Mutating a minibinder against a clostridial DUF739 family protein

The target is a DUF739 family protein from Clostridia, possibly a single domain of it.

Target sequence: MDYIFDYSKLKGRTKEQGWTQEAIAERIGISSSAYSTKINNIYEFTQNEIIAIIDCLDIPINEIPAYFFTEKVQKTKQKERTMMNERN

Starting binder sequence: MSRRRREVAERFVRRAMDRMADVMAEGDEEALEKLKRRAEEAKEILASVLEALESEEGSGEVEERELRVLRRYMDFLDIYIRLIERKLRER

Structure prediction before any mutation:
């Protein structure tokens, strides 16, 4: 079972502040292509890149885990809409 | 076994993260130094868990993705320590 980090909140904040993906990549010192591979979980962000993004987007320190360290739930065989559907 | 150790380490790191958020809001130099020490302690605990799990990797009980998650938490603690140090320098 593979898992992927969830960058949805990062993408949302980037768009909310008016950054294009190309612009934020340039701002943090990497190519747009490199940024794309990292945001899509092909490669990992380095610590320096994460810090640069935090500074660029003014991410509060207490929110860093939500932006960079949240796992996507891998729901291969145990994925059950029924759990969330009408039970509660 | 190895899954249980990972779950314990994850809970410990998440509890430390919650505490970090509270302390960082205070900005007190003494509180920041204490936070740094706690982050360093969490890192040592996580390193010990990683070492134990890596010794089990050859047995097939530990999945590589579990190790990658724990290494990611190590990165998080390193980043937090770096940010705390930077904040202390601003004083």

All structures here are models of the binder with its target, and every binding outcome is a prediction drawn from them, not a measurement.

The first candidate carries the binder mutations M24E and F76K, which are computed to be unfavorable. M24 rests against target I61, whereas E24 finds no stable partner. F76 lies against target I64, P65 and F69; K76 keeps only F69 of these and adds F5. The binder shifts, and although its R14 gains a salt bridge to target E71, placing charges against nonpolar surface probably costs more. The starting design remains the current lead.

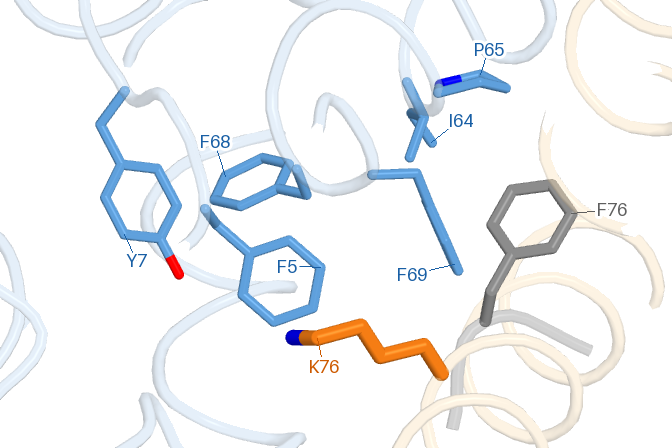
F76K near target F5, Y7, I64, P65, F68 and F69, with the old side chain gray, the new one orange and target residues blue. Throughout, dashed lines are the polar contacts of just the one model drawn; the text counts only contacts that most of the models share.

E10Q with E66S is computed to be neutral. Binder E10 sits near the like charge of target E71, and Q10 replaces that pairing with a hydrogen bond. Position 66 has no lasting target contact either way. The apparently better chemistry brings no clear gain, and neither mutation is kept.

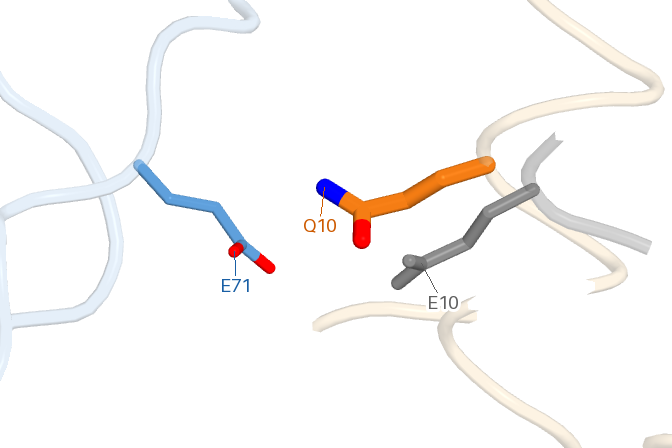
E10Q beside target E71.

The next candidate, R65Y with R82L, is computed to be unfavorable. Binder position 65 moves from target D2 to Y3. R82 hydrogen-bonds to target Q47 and N48 while leaning on I51; leucine cannot form those bonds and only grazes I51, a plausible source of the loss.

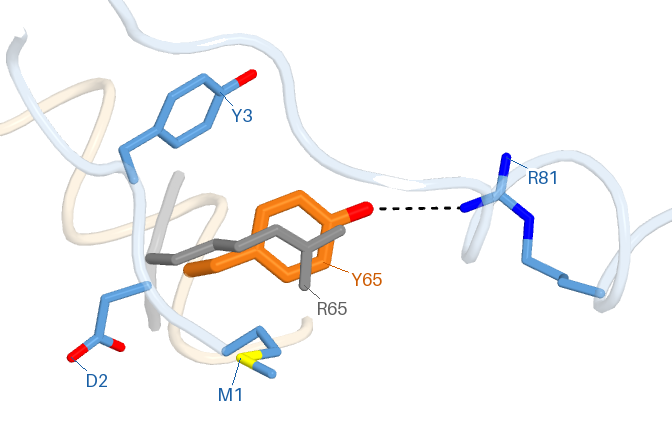
R65Y with target M1, D2, Y3 and R81.

Pairing E10I with R82E also gives an unfavorable prediction. Binder I10 escapes the like charge of target E71 but makes no lasting contact. E82 still lies against target I51, yet lacks the arginine's hydrogen bonds to Q47 and N48, suggesting that touching I51 is not enough.

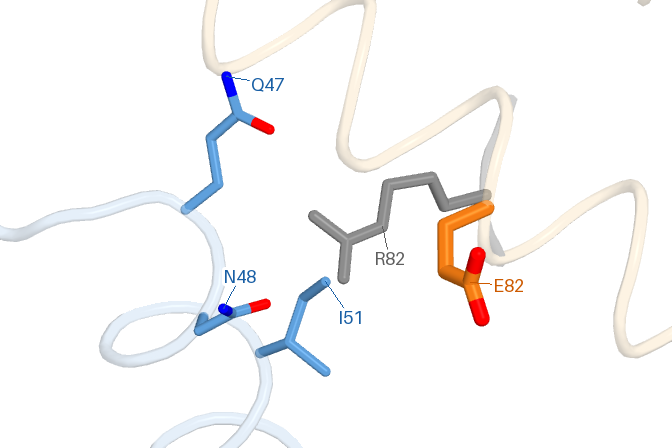
R82E with target Q47, N48 and I51.

A21S with M24A leaves the computed outcome essentially unchanged. Binder A21 and M24 sit against target N62 and I61, respectively, and their replacements only brush the surface. The binder moves and brings its M17 onto target F69, which may compensate. The methionine at 24 seems dispensable, but the current lead stays.

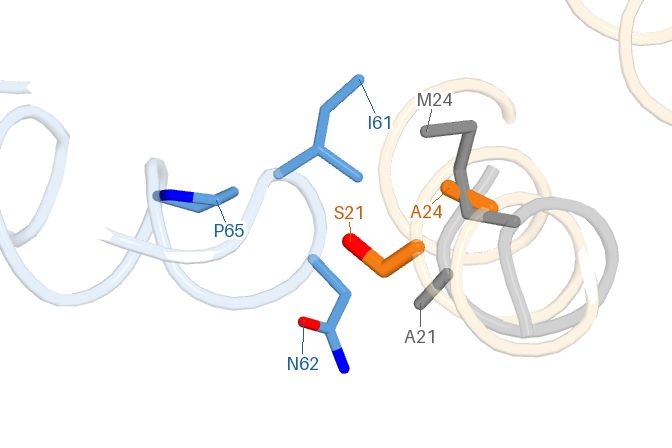
A21S and M24A near target I61, N62 and P65, with the old binder laid onto the new pose.

R72Y with L83V is computed to be strongly unfavorable. In the current lead, binder R72 lies along target F5 and F69, while L83 just reaches I61 and I64. The candidate has no reliable modeled placement, so contacts cannot show whether the rigid tyrosine or the shorter valine is responsible.

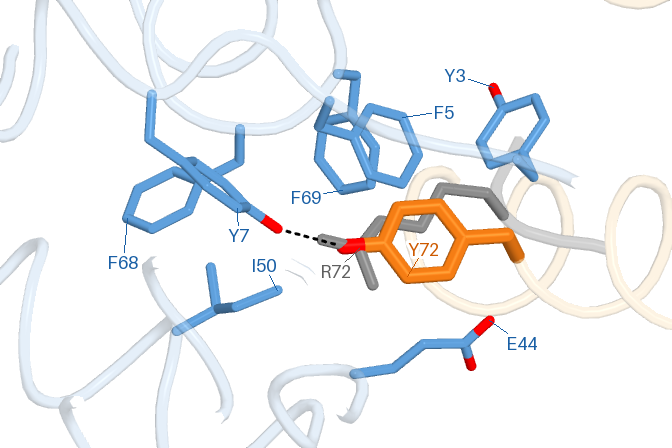
R72Y with target Y3, F5, Y7, E44, I50, F68 and F69.

The prediction for E66Y with R86N is unfavorable. Binder E66 has no stable partner to lose, but R86 forms a salt bridge with target D55 that neutral asparagine cannot reproduce. That explanation is tentative, since this complex is also modeled without confidence.

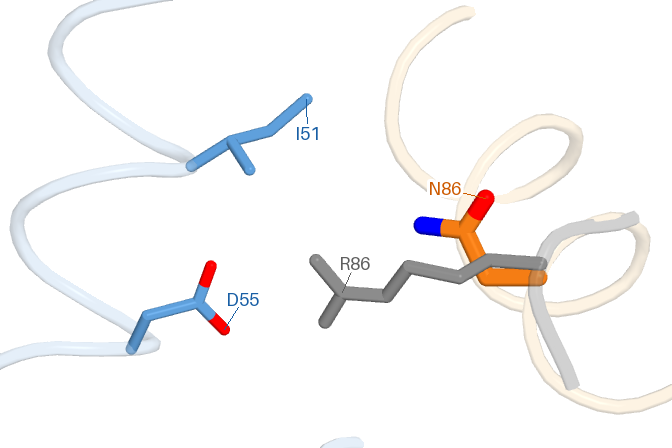
R86N near target I51 and D55, with the variant laid onto the earlier design's pose.

Combining F76W and R86F is computed to be highly unfavorable. Tryptophan adds bulk where binder F76 meets target I64, P65 and F69, and phenylalanine removes the charge that pairs with target D55. Either could matter, and the placement is too uncertain to tell.

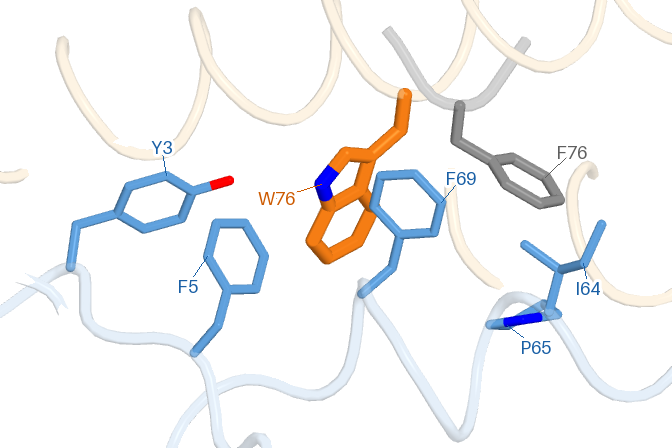
F76W with target Y3, F5, I64, P65 and F69.

R72T with D75H is computed to be unfavorable. Binder T72 retains target F69 but loses F5. D75 hydrogen-bonds to target Q47, though it lies near the like-charged E44; H75 gives up both relationships and only skims Y3 and F69. The binder shifts, and the lost contacts may outweigh any relief from repulsion.

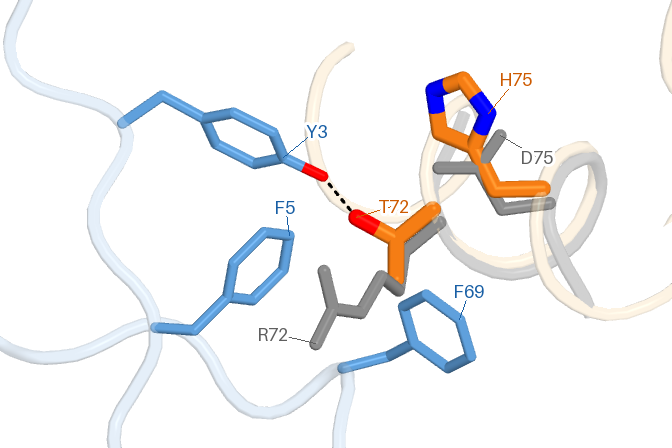
R72T and D75H near target Y3, F5 and F69, with the old binder laid onto the new pose.

For R65W with R86S, the computed effect is unfavorable. Binder position 65 leaves target D2 for a glancing contact with target K79, and S86 has no substitute for the salt bridge to target D55. In the altered pose, binder R82 also loses its hydrogen bond to target Q47.

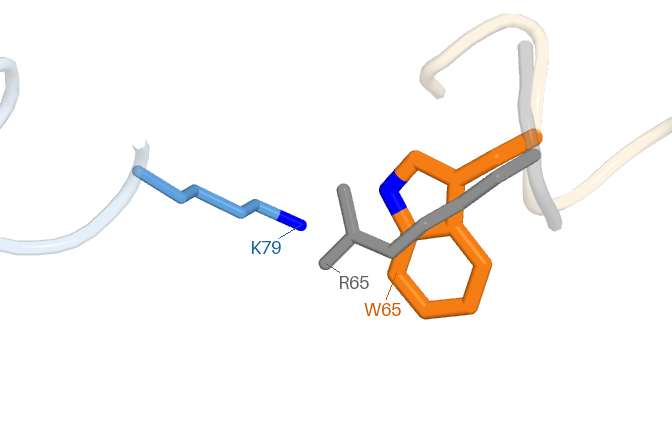
R65W near target K79, with the old binder laid onto the new pose.

E63A with Y73P is predicted to be unfavorable. Binder position 63, in a loop, has no lasting target contact in either form, and P73 loses only the tyrosine's light touch on target F69. Proline may instead distort the binder's third helix: the pose changes, and binder R82 no longer hydrogen-bonds to target Q47.

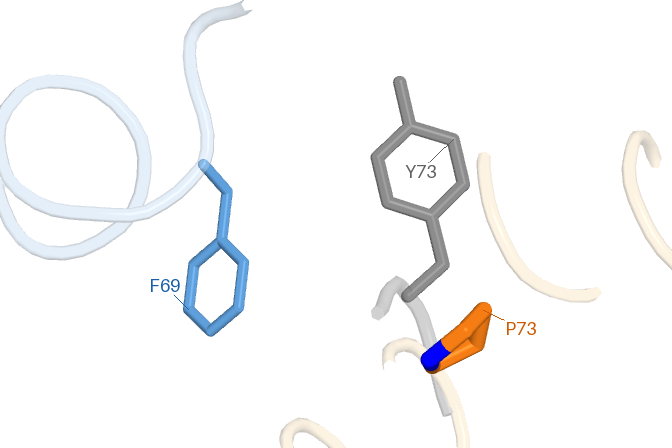
Y73P beside target F69.

A21P with R86K comes out unfavorable in the computation. Binder P21 keeps alanine's contact with target N62, although it may strain the first helix. K86 preserves the positive charge but not the salt bridge to target D55, hinting that arginine's reach or geometry matters.

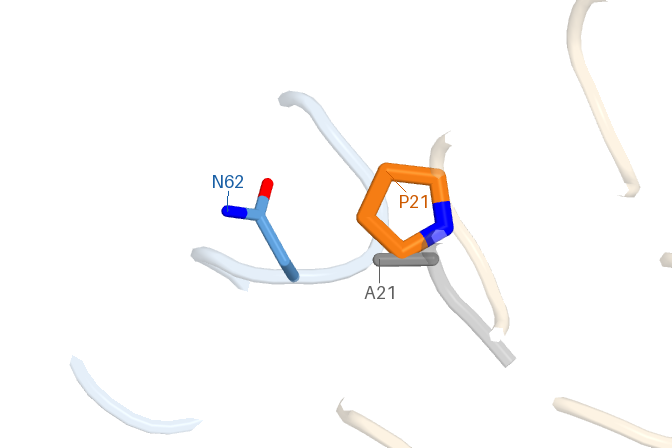
A21P near target N62, with the old binder laid onto the new pose.

R68Q with R82T is computed to be unfavorable. Binder R68 has no stable partner, and Q68 only brushes target M1 and Y3 as the binder shifts. Threonine at 82, like glutamate earlier, keeps target I51 while losing the hydrogen bonds to Q47 and N48, again pointing to those bonds as valuable.

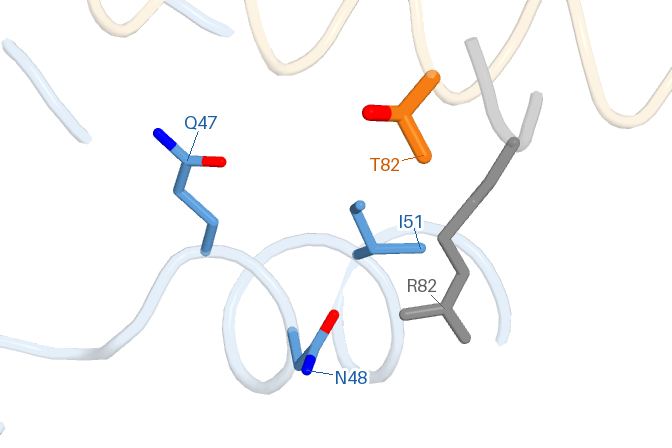
R82T with target Q47, N48 and I51.

R68I with D75T is computed to be favorable. Binder I68 gains a nonpolar contact with target I4. T75 stays against target Q47, without aspartate's hydrogen bond but also without its charge near target E44. The binder resettles: its R6 reaches target E71, and its E10 meets target T70 and hydrogen-bonds to the E71 backbone. Either mutation could drive the gain, and both enter the current lead.

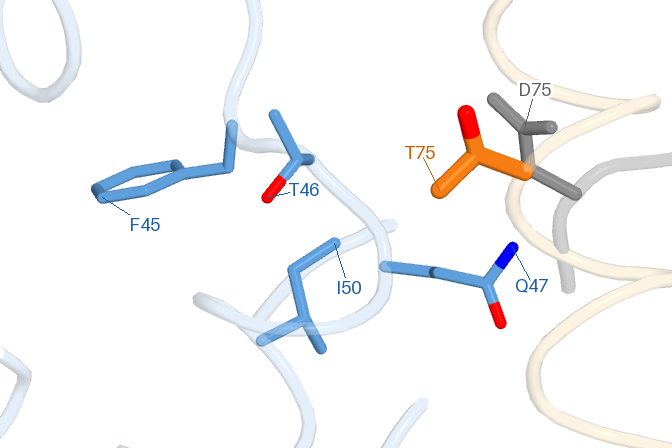
D75T with target F45, T46, Q47 and I50.

From that lead, I68R with D78Q is computed to be favorable. The restored binder R68 gives up target I4 and lightly touches D2, Y3 and E44, while binder V69 gains contact with target Y3. Q78 lies against target Q47 and hydrogen-bonds to it, just as D78 does. The contacts offer no clear explanation, though a less negative binder may suit a surface bearing D2 and E44. This candidate becomes the current lead.

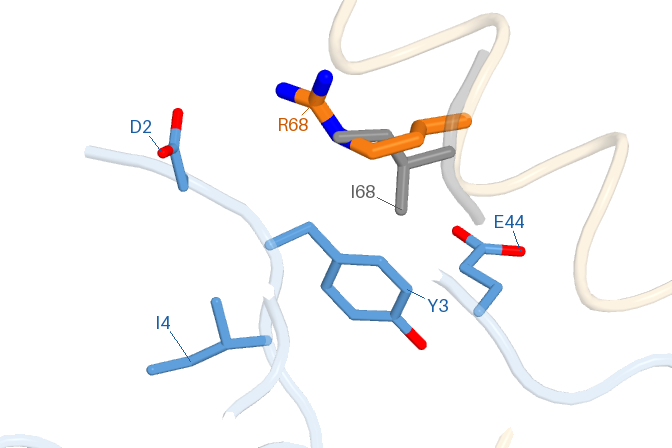
I68R with target D2, Y3, I4 and E44.

R4E with D18H is computed to be strongly unfavorable. Binder position 4 has no lasting target contact before or after, and H18 loses aspartate's slight touch on target N62. The binder shifts, its F76 gaining target I64 and P65. However, binder R6 loses its salt bridge to target E71, and binder E10 leaves target T70 and the E71 backbone.

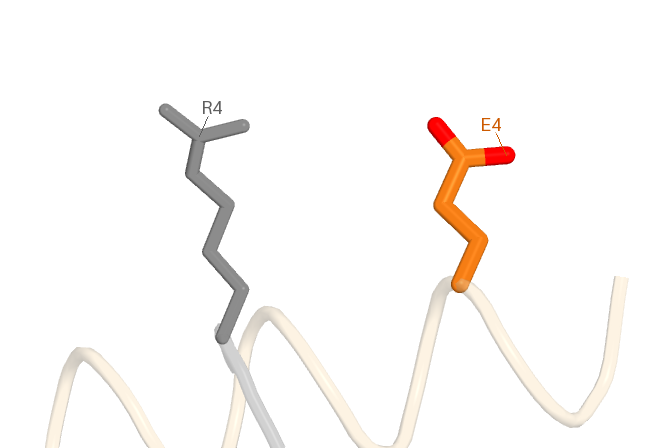
R4E, with the old binder laid onto the new pose and no target residue close enough to draw.

D18H with S59T likewise has a large, unfavorable computed effect. Binder position 59 stays without a stable partner, and H18 again makes no lasting contact. The pose moves and the same links from binder R6 and E10 disappear. D18H is the likely shared cause, although it is never tested alone, and the current lead stays.

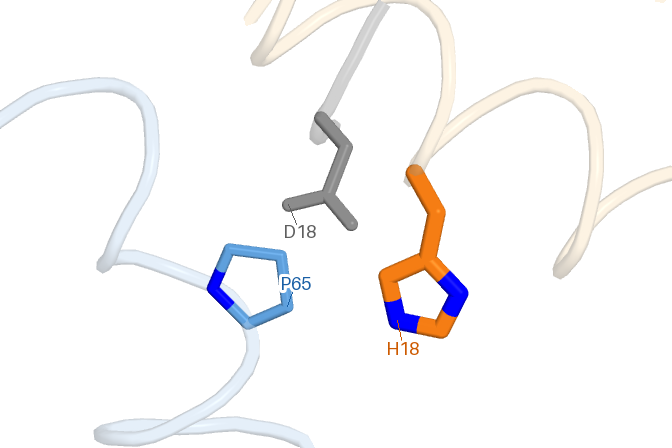
D18H near target P65, with the old binder laid onto the new pose.

The best design overall differs from the start only by D75T and D78Q, since position 68 is back to arginine. It is computed to be far more favorable than the start, with a confidently modeled interface.

Final binder sequence: MSRRRREVAERFVRRAMDRMADVMAEGDEEALEKLKRRAEEAKEILASVLEALESEEGSGEVEERELRVLRRYMTFLQIYIRLIERKLRER

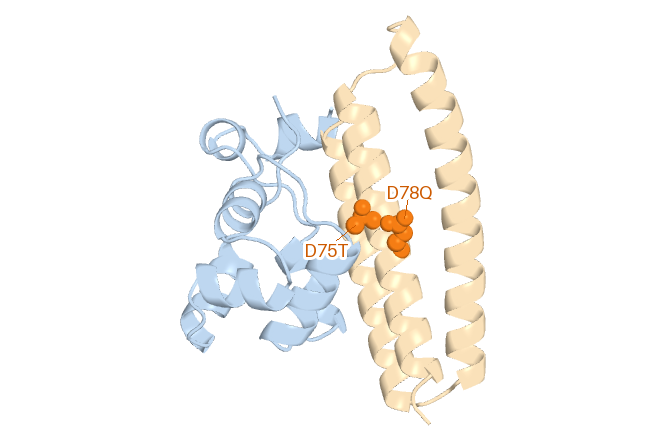
The final complex, with the target pale blue, the binder pale orange and side chains that differ from the start as orange spheres.

Because mutations come in pairs, preferences at single positions are inferences. The predictions favor a binder whose third helix covers the target's nonpolar surface, with F76 on target F69 and I79 against target Q47, I50, I51 and F69. Long binder arginines surround this patch. R72 lies along target Y3, F5 and F69 and hydrogen-bonds to Y7 and the F68 backbone, R82 hydrogen-bonds to target Q47 and N48, and R86 pairs with target D55. Beside target Q47, the predictions favor neutral, polar T75 and Q78 over the original aspartates.

The binder's first helix supplies R6 and E10 to the target's T70–E71 loop, and nonpolar contacts from V13, M17, A21 and M24 along target I61, I64 and P65. The predictions argue against replacing the arginines at binder positions 72, 82 and 86, putting lysine or tryptophan at 76, introducing proline into either contacting helix, or placing histidine at 18.